Interviewer: Which surface does this nanobody cover on its target, an archaeal RelE/StbE replicon stabilization toxin?

The target sequence is MTFKVLLDEEAYKNLKKLDHSVNLYIRSWLRKNLEGCEDPRIHGKELKGQYAGIWRYRVGDYRVCAQIRESESVILVVAIRHRSKAYGK

The starting nanobody is QVQLQESGGGLVQPGGSLRLSCAASGFDFWAFGMSWVRQAPGEGREWVSTIYAVLGTPYYADSVKGRFTIARDNVKNTLYLLMDSLKSDDTAVYYCARLAFSSTRPKYWGQGTQVTVSS

Designer: It covers the strand near the target's N-terminus, the helical stretch that follows and a neighbouring loop, using all three CDR loops. Every structure and outcome here comes from computational prediction, not measurement. Numbering runs sequentially along each chain and follows no antibody scheme.

Interviewer: How does a mutant with T57Q in CDR2 and F101L in CDR3 fare?

Designer: It ranks worse, so the start remains our template, the best design so far. There, T57 hydrogen-bonds to target E35, and F101 rests against target D8, E9 and Y12. The mutant cannot be placed reliably, and neither change can be blamed alone.

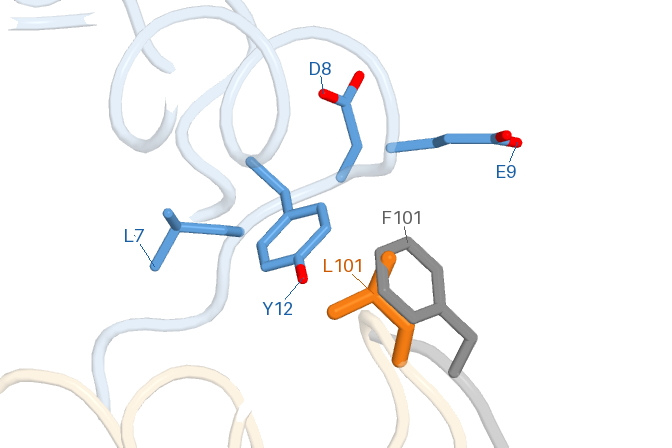
F101L beside target D8, E9 and Y12, with the old side chain gray, the new one orange and target residues blue. These views use one predicted model apiece and draw its polar contacts as dashes; the description keeps to bonds found in a majority of the models.

Interviewer: What about S102G with S103D, both in CDR3?

Designer: That mutant ranks better and becomes the template. S102 hydrogen-bonds to the backbone of target L7, whereas glycine only brushes target L6, L7, D8 and L76. Binder position 103 grazes target L6 either way. These contacts don't explain the gain, which belongs to the pair.

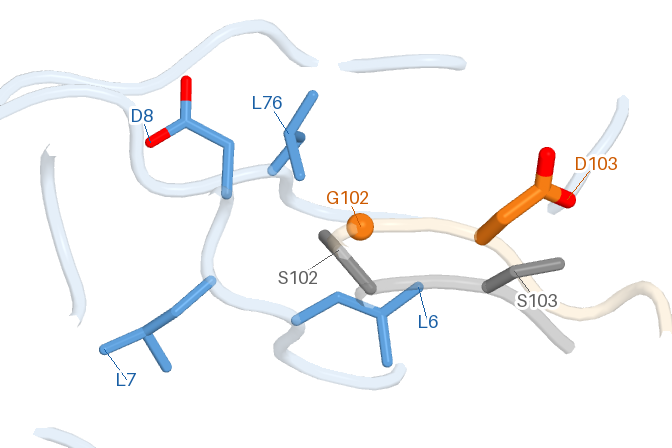
S102G and S103D near target L6, L7, D8 and L76.

Interviewer: And Y52R in CDR2?

Designer: It is expected to be a far weaker binder. Y52 lies against target K4 and L6, while the mutant has no dependable pose. Arginine probably loses the ring's flat packing surface and brings a positive charge close to the lysine.

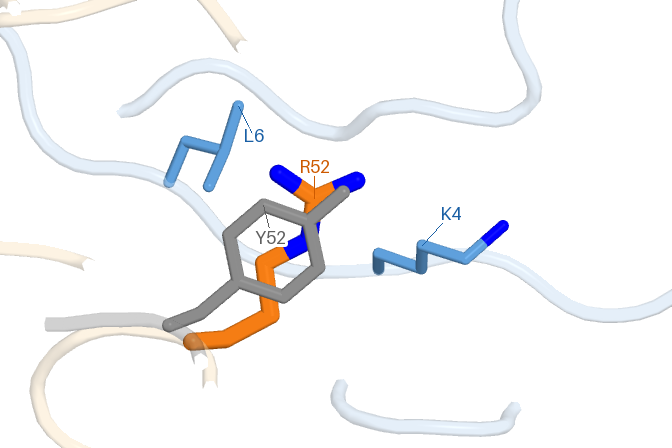
Y52R with target K4 and L6.

Interviewer: What does D28F do in CDR1?

Designer: It ranks far worse. D28 hydrogen-bonds to target Y12 and forms a salt bridge with target K16. Phenylalanine's side chain can do neither, which may be why the mutant's placement is uncertain.

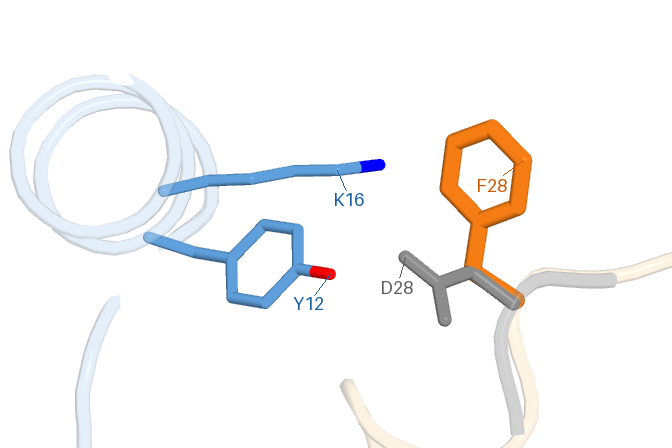
D28F laid onto the earlier design's pose, beside target Y12 and K16.

Interviewer: How about T57Y in CDR2?

Designer: It ranks worse than the template. Threonine's hydrogen bond and packing with target E35 give way to tyrosine resting on target G36. Binder D28 and W30 gain packing with target Y12 and L15, respectively. However, binder Y59 loses its hydrogen bond to E35, and binder V54 and L55 lose packing with target L7 and R27. The larger ring seems to unsettle CDR2.

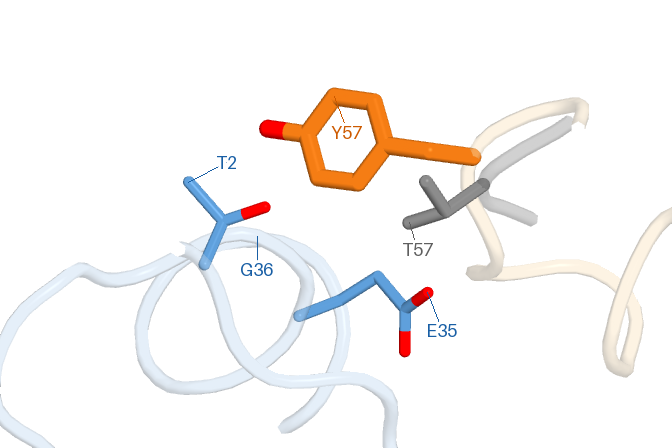
T57Y near target E35 and G36, with the old binder laid onto the new pose.

Interviewer: What happens with F101W in CDR3?

Designer: This mutant is expected to be a stronger binder, and it becomes the template. Tryptophan meets the same target residues as phenylalanine: D8, E9 and Y12. Its broader ring plausibly covers that patch more fully.

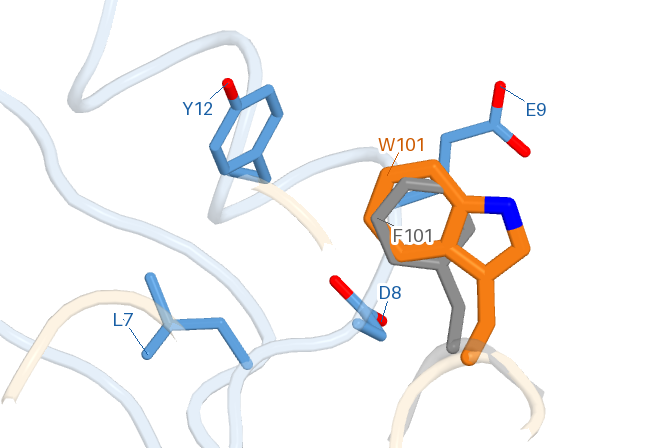
F101W with target L7, D8, E9 and Y12.

Interviewer: And T104P, further along that loop?

Designer: It ranks far worse, with no reliable pose. T104 only skims target K4, L6 and V74, so lost contacts hardly explain it. Proline restricts the backbone and removes its amide hydrogen, which could distort CDR3.

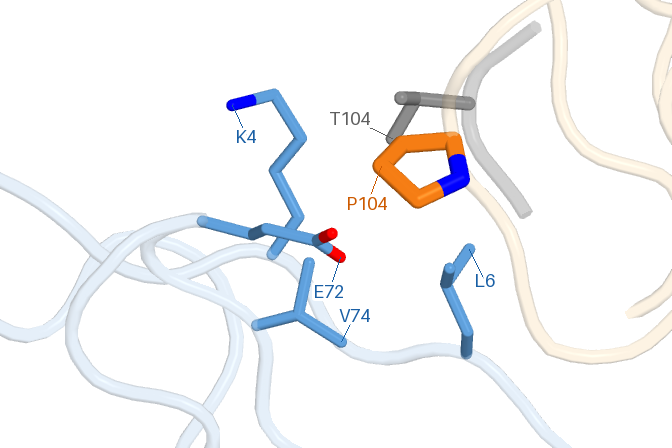
T104P near target K4, L6, E72 and V74.

Interviewer: Where does G102V, also in CDR3, stand?

Designer: It ranks far worse too. In the template, G102 lightly touches target L6, L7, R69 and L76. The mutant's position is unresolved, but a branched side chain may crowd the target strand or disfavor a backbone shape that glycine allows.

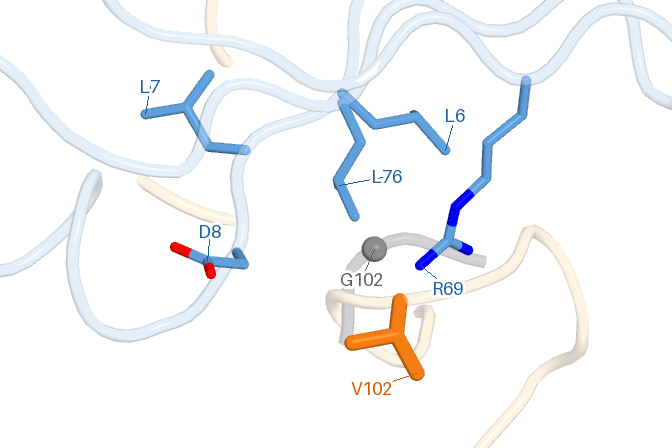
G102V among target L6, L7, R69 and L76.

Interviewer: What about D28Q in CDR1?

Designer: A far weaker binder is expected, and no trustworthy pose emerges. The template's D28 both packs against and hydrogen-bonds to target Y12 while pairing with target K16. Glutamine can hydrogen-bond but is longer and neutral, so polarity alone appears insufficient.

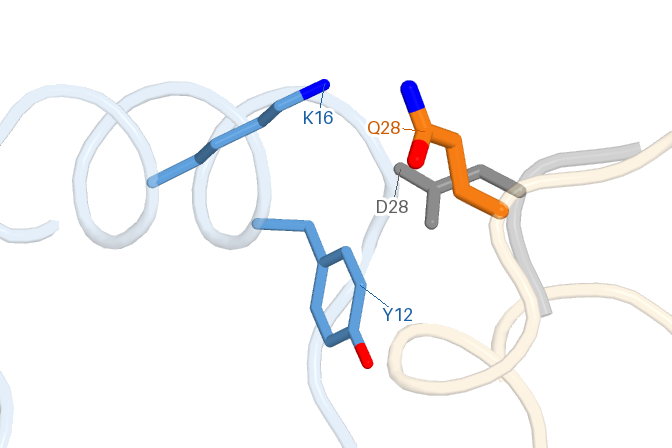
D28Q beside target Y12 and K16.

Interviewer: Suppose D28W in CDR1 comes with D103E in CDR3?

Designer: Together they rank far worse and leave the pose uncertain. Tryptophan cannot keep the salt bridge to target K16, while D103 has only a glancing contact with target L6 to lose. The other D28 mutants make D28W the likelier cause, but D103E is not isolated.

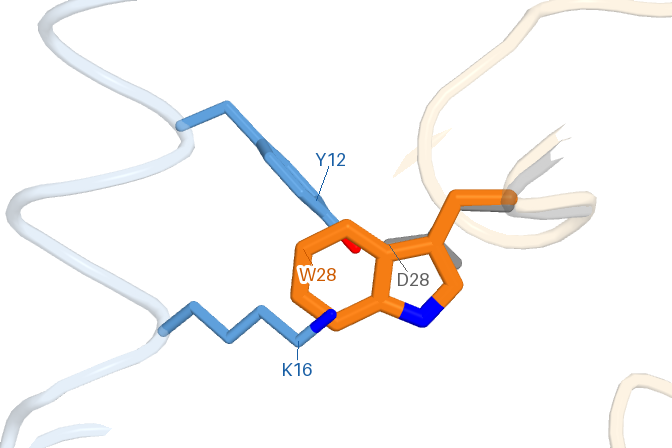
D28W laid onto the earlier design's pose, with target Y12 and K16.

Interviewer: How does A31G in CDR1 do?

Designer: It ranks better and is carried forward in the template. Alanine sits against target Y12, whereas glycine scarcely reaches it, so added contact here isn't the explanation. Removing the methyl group may let neighbouring residues settle more comfortably around the tyrosine.

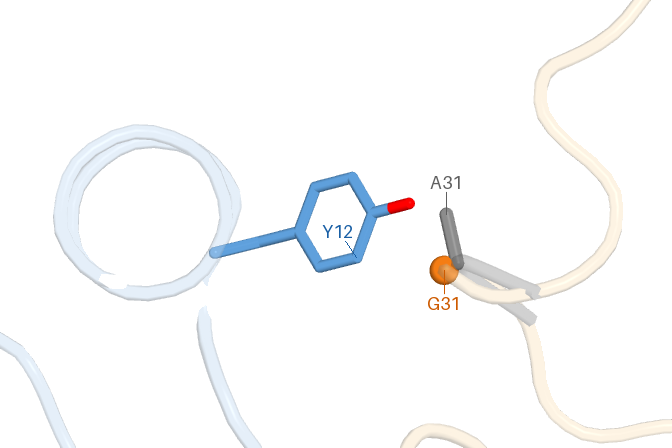
A31G next to target Y12.

Interviewer: And L55Y in CDR2?

Designer: That is expected to be a far weaker binder. L55 nestles among target V5, R27, L30, R31 and E35, with a backbone hydrogen bond to R31. The mutant has no convincing placement. Tyrosine may be too long for this pocket, and its hydroxyl costly to bury.

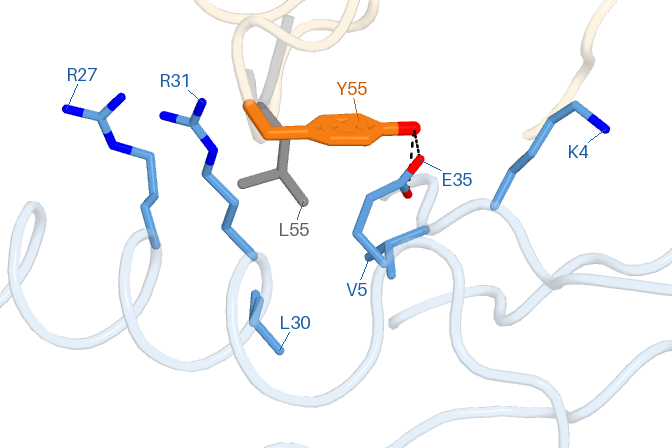
L55Y among target V5, R27, L30, R31 and E35.

Interviewer: What comes of D28Y in CDR1?

Designer: It ranks far worse, without a settled pose. Tyrosine offers a hydroxyl, but probably at the wrong distance to copy aspartate's hydrogen bond to target Y12, and it has no charge for target K16.

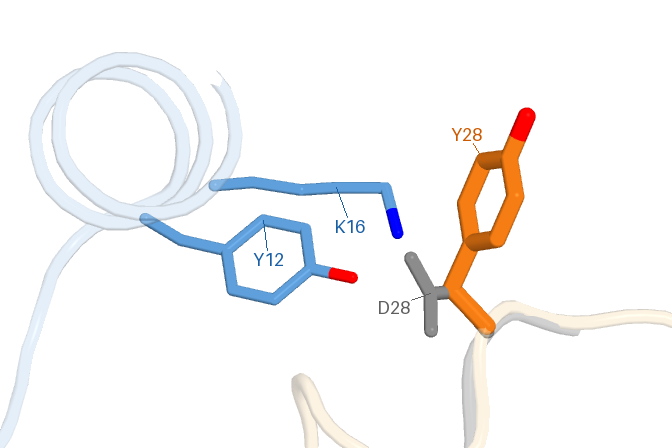
D28Y with target Y12 and K16.

Interviewer: How does L55F in CDR2 compare?

Designer: It ranks worse than the template. Phenylalanine keeps leucine's packing partners and the backbone hydrogen bond to target R31. Nearby, though, binder V54 loses packing with target L7, binder T57 loses packing with target E35, and binder Y59 loses its hydrogen bond to that glutamate. The ring apparently fits at its neighbours' expense.

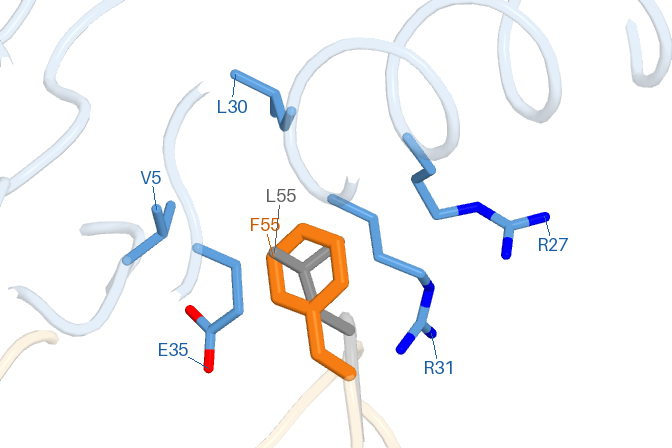
L55F with target V5, R27, L30, R31 and E35.

Interviewer: And G102F in CDR3?

Designer: The expectation is a far weaker binder. In the current template, G102 makes a backbone-to-backbone hydrogen bond with target L7. As with valine, the mutant cannot be positioned with confidence, suggesting that this close approach leaves little room for bulk.

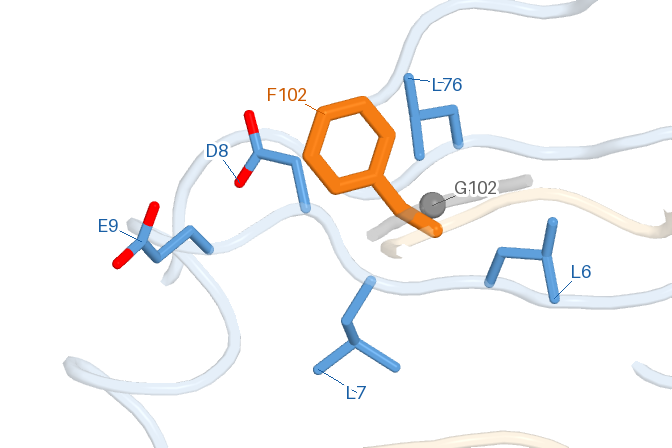
G102F near target L6, L7, D8, E9 and L76.

Interviewer: What about D28S in CDR1?

Designer: It ranks far worse, and its pose is unclear. Serine is small and polar, so excess size cannot explain every loss at this position. All the replacements lack the negative charge that pairs with target K16, which is probably what matters.

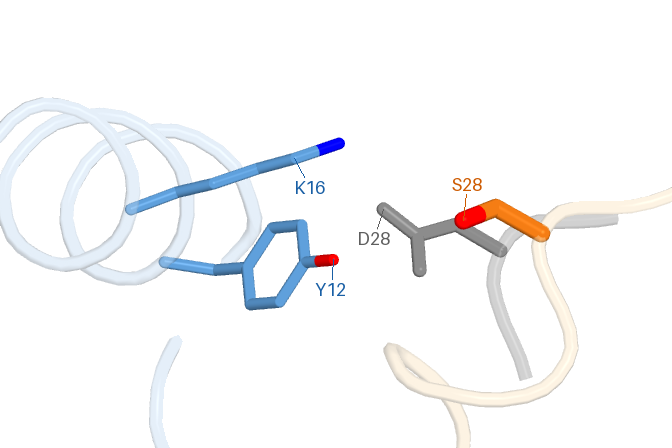
D28S next to target Y12 and K16.

Interviewer: How do W30D in CDR1 and W101N in CDR3 fare together?

Designer: The mutant ranks far worse. W30 lies against target Y12, K16 and R27, whereas aspartate hydrogen-bonds to Y12 and forms a salt bridge with R27. N101 keeps packing with target D8 and E9 and hydrogen-bonds to E9's backbone, but loses Y12. Binder V54 gains a backbone hydrogen bond to target R27, while binder L55 loses packing with target R31. The new polar bonds seem not to repay the lost aromatic surface, though the two changes cannot be separated.

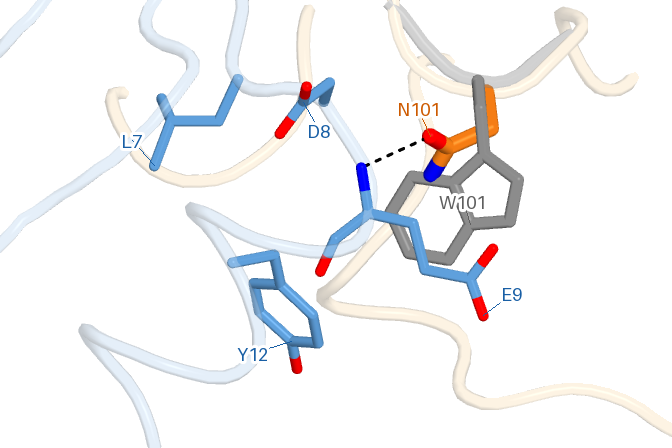
W101N beside target L7, D8, E9 and Y12.

Interviewer: Which design is best overall?

Designer: The template carrying A31G, F101W, S102G and S103D. It ranks far better than the start, and its interface is predicted with confidence.

Its sequence is QVQLQESGGGLVQPGGSLRLSCAASGFDFWGFGMSWVRQAPGEGREWVSTIYAVLGTPYYADSVKGRFTIARDNVKNTLYLLMDSLKSDDTAVYYCARLAWGDTRPKYWGQGTQVTVSS

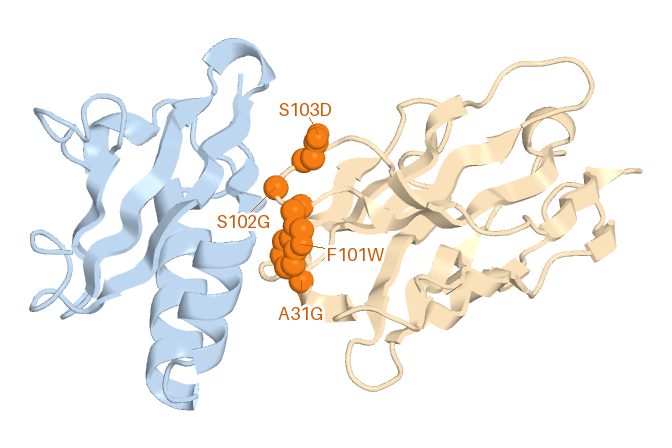
The whole final complex, with the target pale blue, the binder pale orange and side chains that differ from the start as orange spheres.

Interviewer: So what does this target want from a binder?

Designer: Around target Y12, the predictions favor broad aromatic side chains, binder W30 and W101, together with an aspartate at binder position 28 that also pairs with target K16. In CDR2, they favor Y52 against target K4 and L6, and leucine at 55 in the pocket between strand and helix. Binder V54 adds nonpolar packing, while T57 and Y59 hydrogen-bond to target E35.

They also favor glycine at binder positions 31 and 102, the latter accompanied by D103 and bringing its backbone up to target L7. The changes to avoid in the binder are a neutral residue at 28, arginine at 52, aromatic rings at 55 or 57, bulk at 102, proline at 104, and trading both interface tryptophans for small polar residues.